Scientist: The target is a bacterial DUF5615 domain-containing protein: MRLSADIGISQTTVIWLNEQRFDAIHVRDSKMHRASDTEIIRKAKKEKRIVLTCDLDFGDIVSASGEKCPSVIILRLENETPSNVNSRLKQVLKESSEDLKKGAIISVEETRHRVRPLPL

The starting minibinder is: SARAVLQQLIDIRAAFNERFKDSTSPLIQKYRATIALLVELQTEQYERAEAAGITPEIGARLEHLHKHARSYMLKLFAKAEKQYAADLLRNN

Modelled complex:
Amino acid sequence: MRLSADIGISQTTVIWLNEQRFDAIHVRDSKMHRASDTEIIRKAKKEKRIVLTCDLDFGDIVSASGEKCPSVIILRLENETPSNVNSRLKQVLKESSEDLKKGAIISVEETRHRVRPLPL
Amino acid sequence: SARAVLQQLIDIRAAFNERFKDSTSPLIQKYRATIALLVELQTEQYERAEAAGITPEIGARLEHLHKHARSYMLKLFAKAEKQYAADLLRNN
Repeated sequence: MRLSADIGISQTTVIWLNEQRFDAIHVRDSKMHRASDTEIIRKAKKEKRIVLTCDLDFGDIVSASGEKCPSVIILRLENETPSNVNSRLKQVLKESSEDLKKGAIISVEETRHRVRPLPL
Repeated sequence: SARAVLQQLIDIRAAFNERFKDSTSPLIQKYRATIALLVELQTEQYERAEAAGITPEIGARLEHLHKHARSYMLKLFAKAEKQYAADLLRNN
């Protein structure tokens, strides 16, 4: 699976994702650190990447688009340390990989994640 | 009809662009880009379905998707109006 992490996601998490053999990029690494939400969505769709973000706006925009892609993972965590983020991501990517491949918006909380299939 | 609702999305984009044409607000520019993207994507979905043949079931689904986009776009329009009014007061 391939991911695009927006500016709110730590570089440590992106490094960890790549160590887990996912193909992850950060918007800073793609020279998009000032990119708008629509630019990030367009690029992720074109490159077939899952958007990894803390910003609820990405879910709203993709939901309103009527599209099946990109899938979006929205982190809604109180503990934002990379250790906790990476632990929750490991579980989500393991448990919901098929949903993410088919198109979904996933909201990740401390003890659970919710899957909303696209298109909404 | 699905086509009629899609036309409303196109009309909302045009109205937004005209209403806020003089704005330099970063927030309003963000909403303009989002509305443009949504119209583009909803139009593409309609065109793909049209090329494949729109059954009553497909037409109802398209209409639902277009109406969802319309609701969100109208929310953005309302937020842009609030920002625009605030900007005018600040500049006066």

Colleague: However plausible, the structures and binding effects described here are computed predictions, not measurements.

Scientist: The first variant has the binder mutations R48K and A69L. R48 forms a salt bridge with target E67, and A69 grazes target A64. What happens?

Colleague: It ranks far worse than the start, which remains the incumbent. No reliable binding arrangement emerges. Leucine may crowd the target near A64, or the shorter lysine may reach E67 poorly, but neither mutation is isolated.

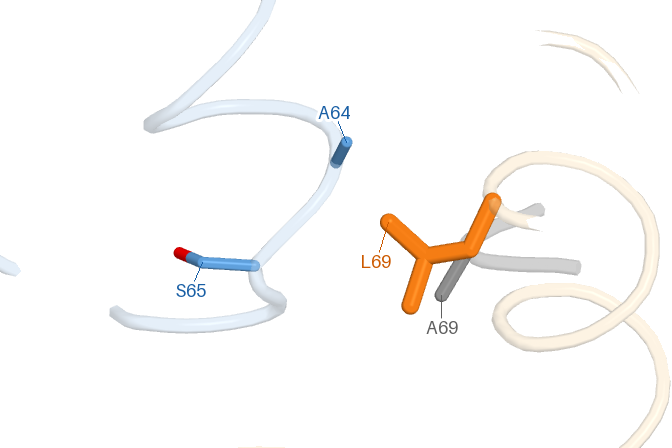
Binder A69L near target A64 and S65, with the old side chain gray, the new one orange and target residues blue. Here and below, any dashes link polar atoms that lie close in one sampled model; a bond that most other predictions lack is treated as absent in the text.

Scientist: What about L41F? The leucine rests against target S65 and E67.

Colleague: It ranks about level, so the incumbent stays. Phenylalanine keeps those contacts and reaches target K45, but the extra contact with this polar patch seems to add little.

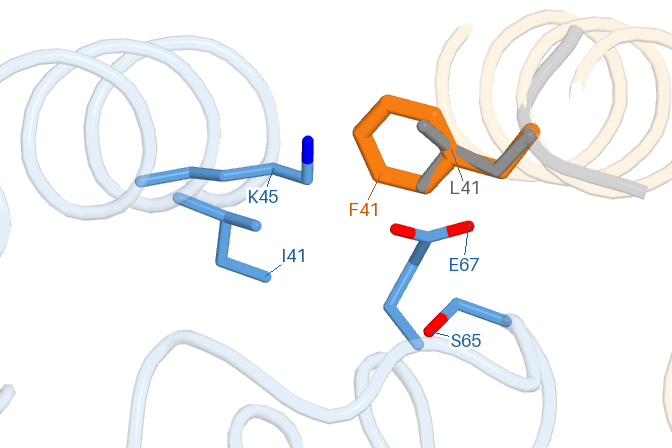
Binder L41F with target I41, K45, S65 and E67.

Scientist: Suppose that leucine changes by L41W, together with A33F, where alanine only brushes target T38?

Colleague: That variant scores below the incumbent. Tryptophan spreads across target I41, R42, K45, S65 and E67, while F33 still hardly meets T38. The contacts don't explain the loss, though either bulky ring might fit awkwardly.

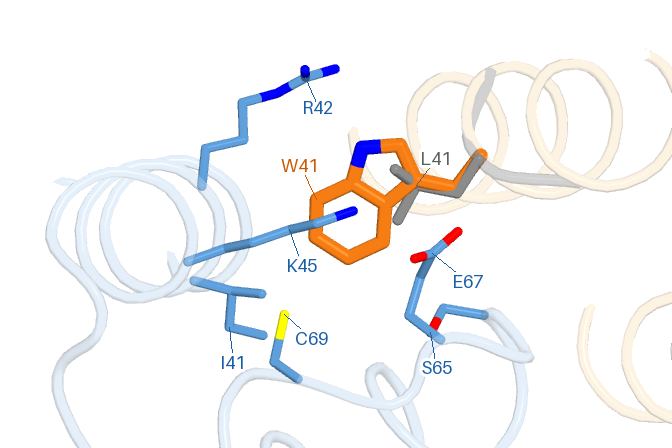
Binder L41W with target I41, R42, K45, S65, E67 and C69.

Scientist: Binder Q42 hydrogen-bonds to the backbone of target A64 and S65. How does Q42R fare?

Colleague: It is predicted to bind more weakly. Arginine keeps the S65 bond and forms a salt bridge with target E67, but gives up the A64 bond. Binder L41 also loses target S65, and binder Q45 loses target G66. The new charge pair probably cannot repay that disruption.

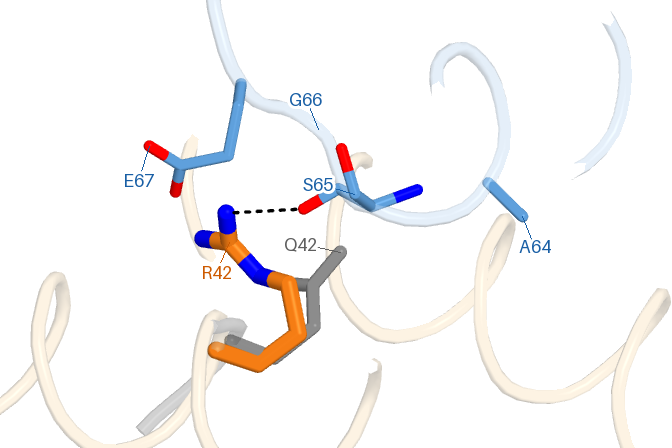
Binder Q42R with target A64, S65, G66 and E67.

Scientist: And Q42R combined with L37M, whose leucine lies against target T38 and R42?

Colleague: This also ranks worse than the incumbent. Methionine keeps both partners, but the new arginine again misses target A64, and binder L41 and Q45 lose contacts. Arginine is the likelier cause, since it is unfavorable alone.

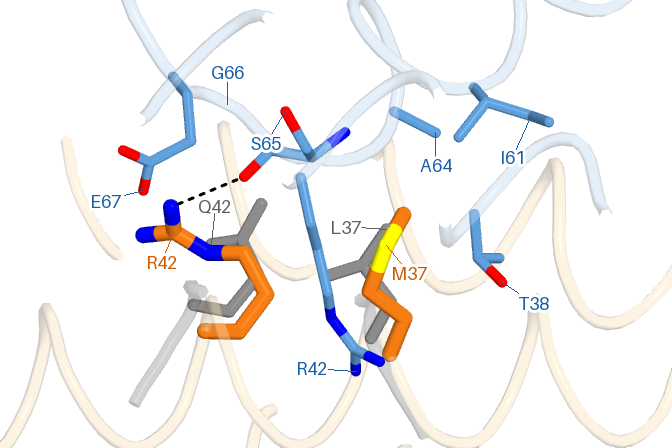
Binder L37M and Q42R with target T38, R42, I61, A64, S65 and G66.

Scientist: Take E40Q with L65I. E40 pairs with the charge of target R42, and L65 lightly touches target G66, P119 and L120.

Colleague: The pair is computed to be unfavorable. Q40 only skims R42, and I65 only skims G66. Binder L41 loses target S65, and binder Q45 loses its bond to G66. Neutralizing the salt bridge is a plausible cost, though the branched isoleucine could contribute.

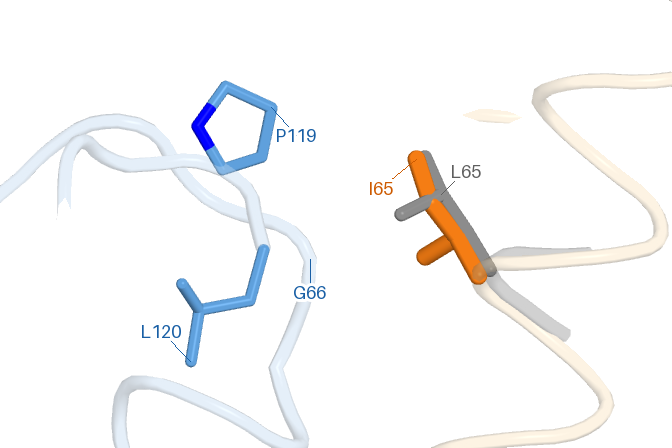
Binder L65I with target G66, P119 and L120.

Scientist: What of Q45G with I58V? Q45 hydrogen-bonds to target E67 and the backbone of S65 and G66, and lies against G66 and E67. I58 has no lasting target contact.

Colleague: This variant scores above the start and becomes the incumbent, carrying both mutations forward. Neither new residue holds a contact with the target, so the contacts don't explain the gain. Perhaps removing glutamine lets the binder's helix settle against the target loop, but valine's share is unknown.

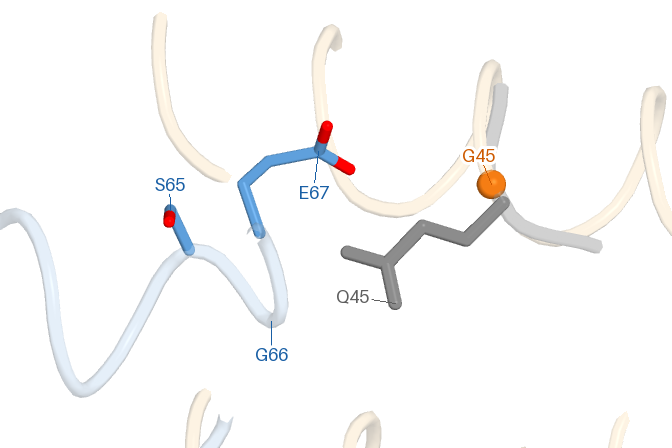
Binder Q45G with target S65, G66 and E67.

Scientist: In that design, binder L65 sits against target G66. What does L65Q do?

Colleague: It is predicted to bind more tightly, and is kept. Glutamine only grazes target G66, P119 and L120, and binder H68 loses its hydrogen bond to target S63, so no added contact accounts for it. A polar side chain may simply suit a partly exposed position beside these loops.

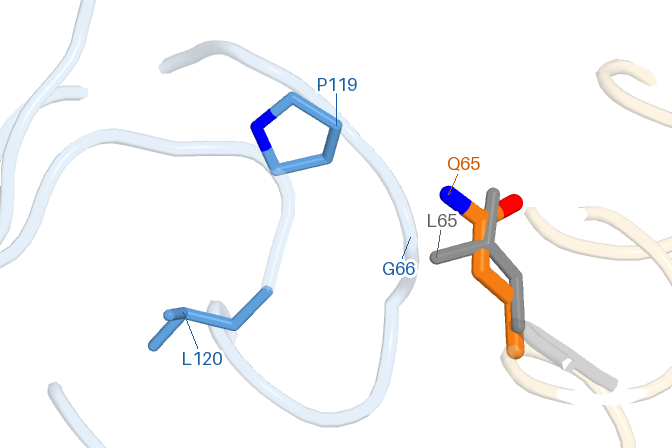
Binder L65Q with target G66, P119 and L120.

Scientist: Now consider Q42H and A69G. Q42 still bonds to the backbone of target A64 and S65, and A69 just reaches A64.

Colleague: Together they rank better, and both join the incumbent. Histidine preserves the backbone bonds and also presses against S65, while G69 stays marginal to A64. Binder L41 gains target K45, and binder L38 loses target I61. A compact ring that donates hydrogen bonds may suit the end of this target helix, although glycine could also help by making room.

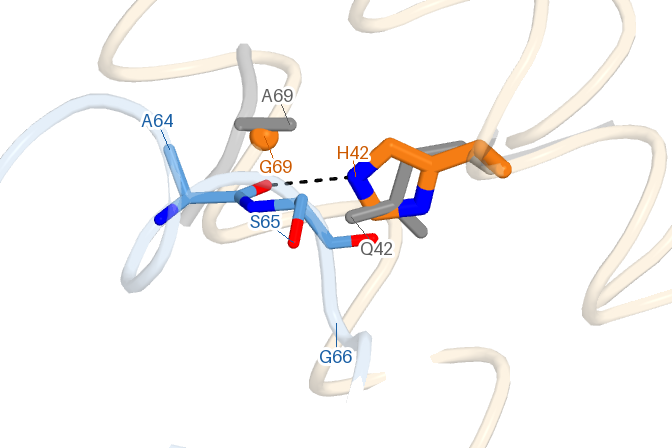
Binder Q42H and A69G with target A64, S65 and G66.

Scientist: What if that histidine changes by H42N, alongside L38Y? L38 nestles against target A64 and S65.

Colleague: The variant scores far below the incumbent, with no dependable placement on the target. Tyrosine may be too large for such close packing, or asparagine too short to keep the backbone bonds.

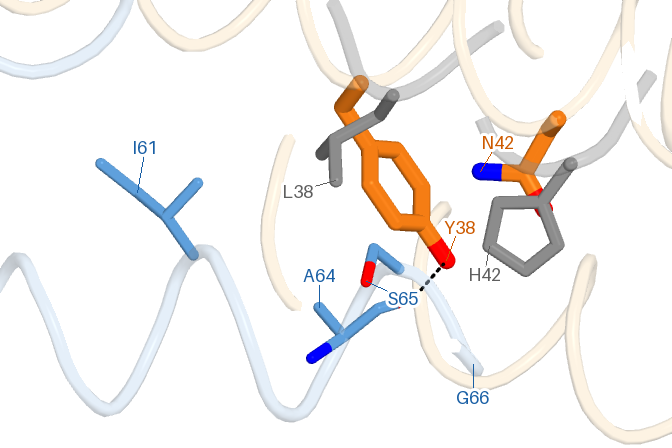
Binder L38Y and H42N with target I61, A64, S65 and G66.

Scientist: How about R48M alone, at the arginine that pairs with target E67?

Colleague: Predicted binding is weaker. Methionine makes no persistent target contact, although binder H68 gains a hydrogen bond to the backbone of target L120. That suggests the salt bridge is worth keeping.

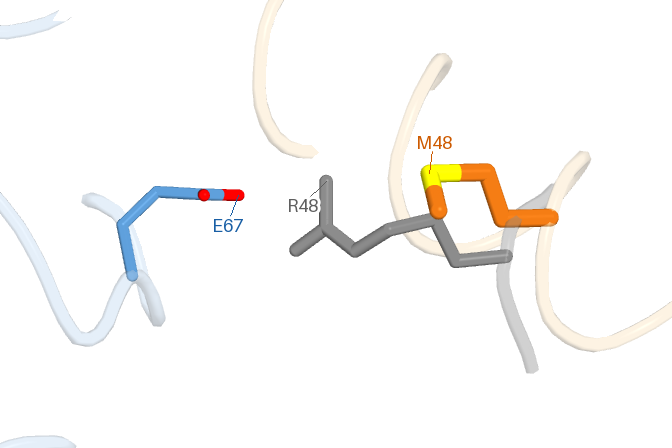
Binder R48M with target E67.

Scientist: Next is L37F with Y72Q. L37 now contacts target T38, I41 and R42, while Y72 covers target D60, I61 and A64.

Colleague: It ranks worse. F37 adds target I61, but Q72 retains only A64, and binder L41 loses target K45. Losing the broad aromatic face at position 72 is a likely cost, though crowding by phenylalanine cannot be excluded.

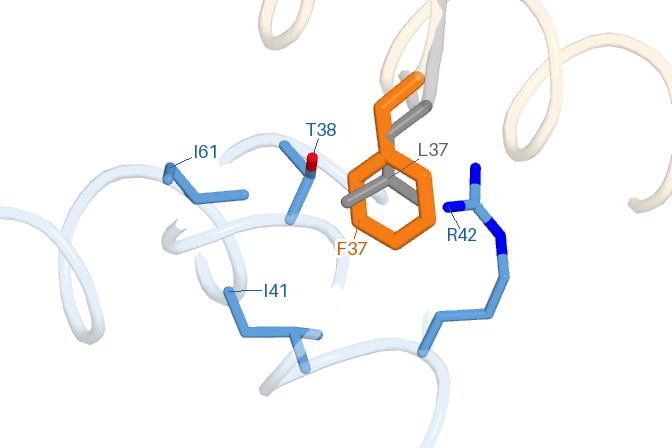
Binder L37F with target T38, I41, R42 and I61.

Scientist: And L37D with E40A, changing that same leucine and the glutamate paired with target R42?

Colleague: That is computed to be strongly unfavorable, and no trustworthy bound structure results. Aspartate puts a charge where leucine supplies nonpolar packing, and alanine cannot form the salt bridge. Together they probably undo the hold on this target helix.

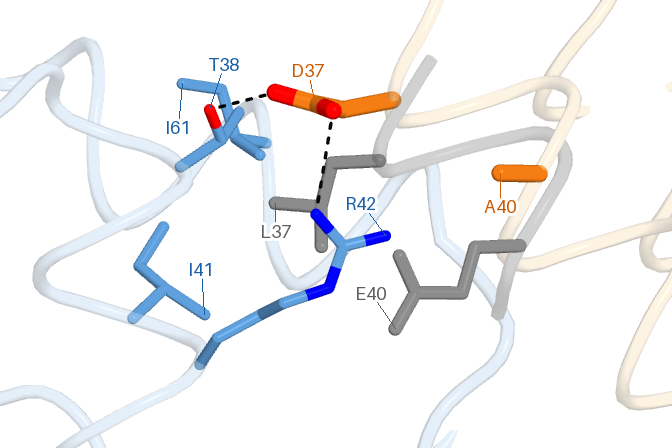
Binder L37D and E40A with target T38, I41, R42 and I61.

Scientist: What comes of L41N and Y72F? L41 lies along target K45, S65 and E67, and Y72 along target D60, I61 and A64.

Colleague: The ranking hardly moves, so neither is adopted. N41 loses K45 and F72 loses I61. Meanwhile binder E44 forms a salt bridge with target K45, binder R48 comes close to that same positive charge, and binder Q65 settles against target P119. The gains and losses may cancel.

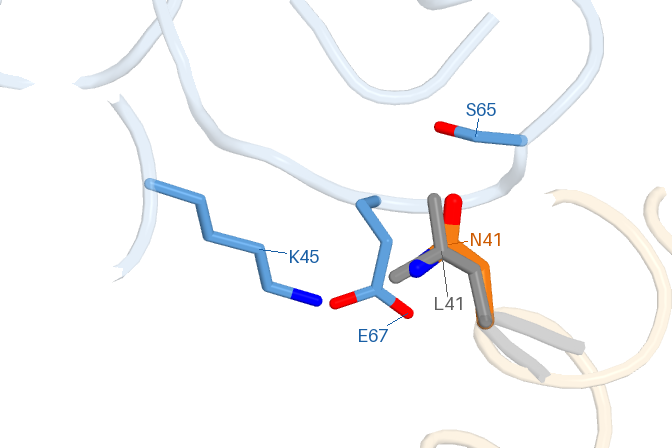
Binder L41N with target K45, S65 and E67.

Scientist: Binder A33 makes only glancing contact with target T38. How does A33H compare?

Colleague: It scores about the same, leaving the incumbent in place. Histidine is just as peripheral to T38, so this position seems to contribute little.

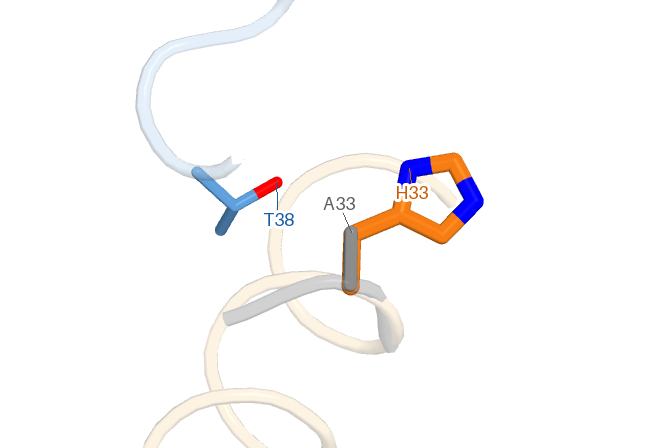
Binder A33H with target T38.

Scientist: What about K30A with H68E? K30 forms salt bridges with target D37 and D57, and H68 leans on target S63 and A64.

Colleague: The variant is predicted to bind more weakly. Neither replacement maintains contact with the target. Alanine removes a complementary charge, and glutamate adds a negative one toward an already acidic surface, so either could be responsible.

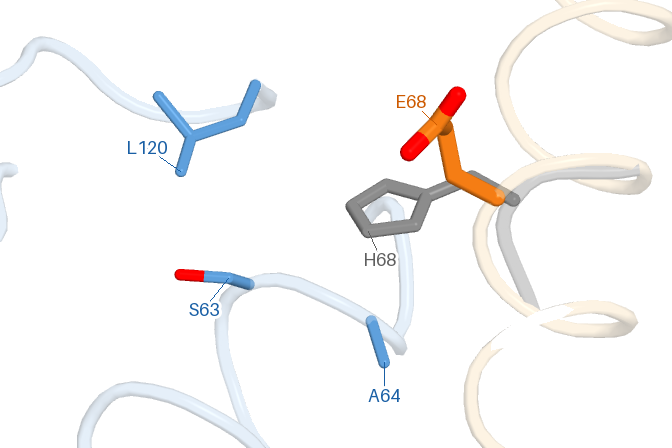
Binder H68E with target S63, A64 and L120.

Scientist: Which design comes out best overall?

Colleague: The incumbent carrying Q42H, Q45G, I58V, L65Q and A69G ranks far better than the start, with a confidently predicted interface. Its sequence is: SARAVLQQLIDIRAAFNERFKDSTSPLIQKYRATIALLVELHTEGYERAEAAGITPEVGARLEHQHKHGRSYMLKLFAKAEKQYAADLLRNN

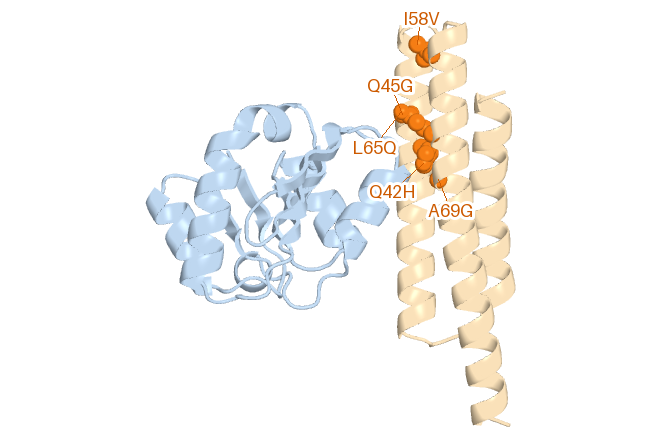
The whole final complex, with the target pale blue, the binder pale orange and side chains that differ from the start as orange spheres.

Scientist: So what does this target want from a binder?

Colleague: The predictions favor close packing on its helices, flanked by complementary charges. Binder L37 covers target T38, I41 and R42, while binder T34, L38, H68 and an aromatic residue at 72 cover the target helix from D60 to S65. Around them, binder K30 meets target D37 and D57, binder E40 meets target R42, and binder R48 meets target E67.

Near the target's G66 loop, they favor histidine at binder position 42 for backbone hydrogen bonds, glycine at 45 and polar glutamine at 65. Only the glutamine's benefit is isolated, since H42 arrives with G69 and G45 with V58. Extra bulk at binder positions 33 and 41 brings no predicted gain.

They disfavor arginine at binder position 42 and removal of the charge at 48. Paired mutations also argue, less directly, against losing the other salt bridges, placing acids at 37 or 68, or enlarging 38 or 69.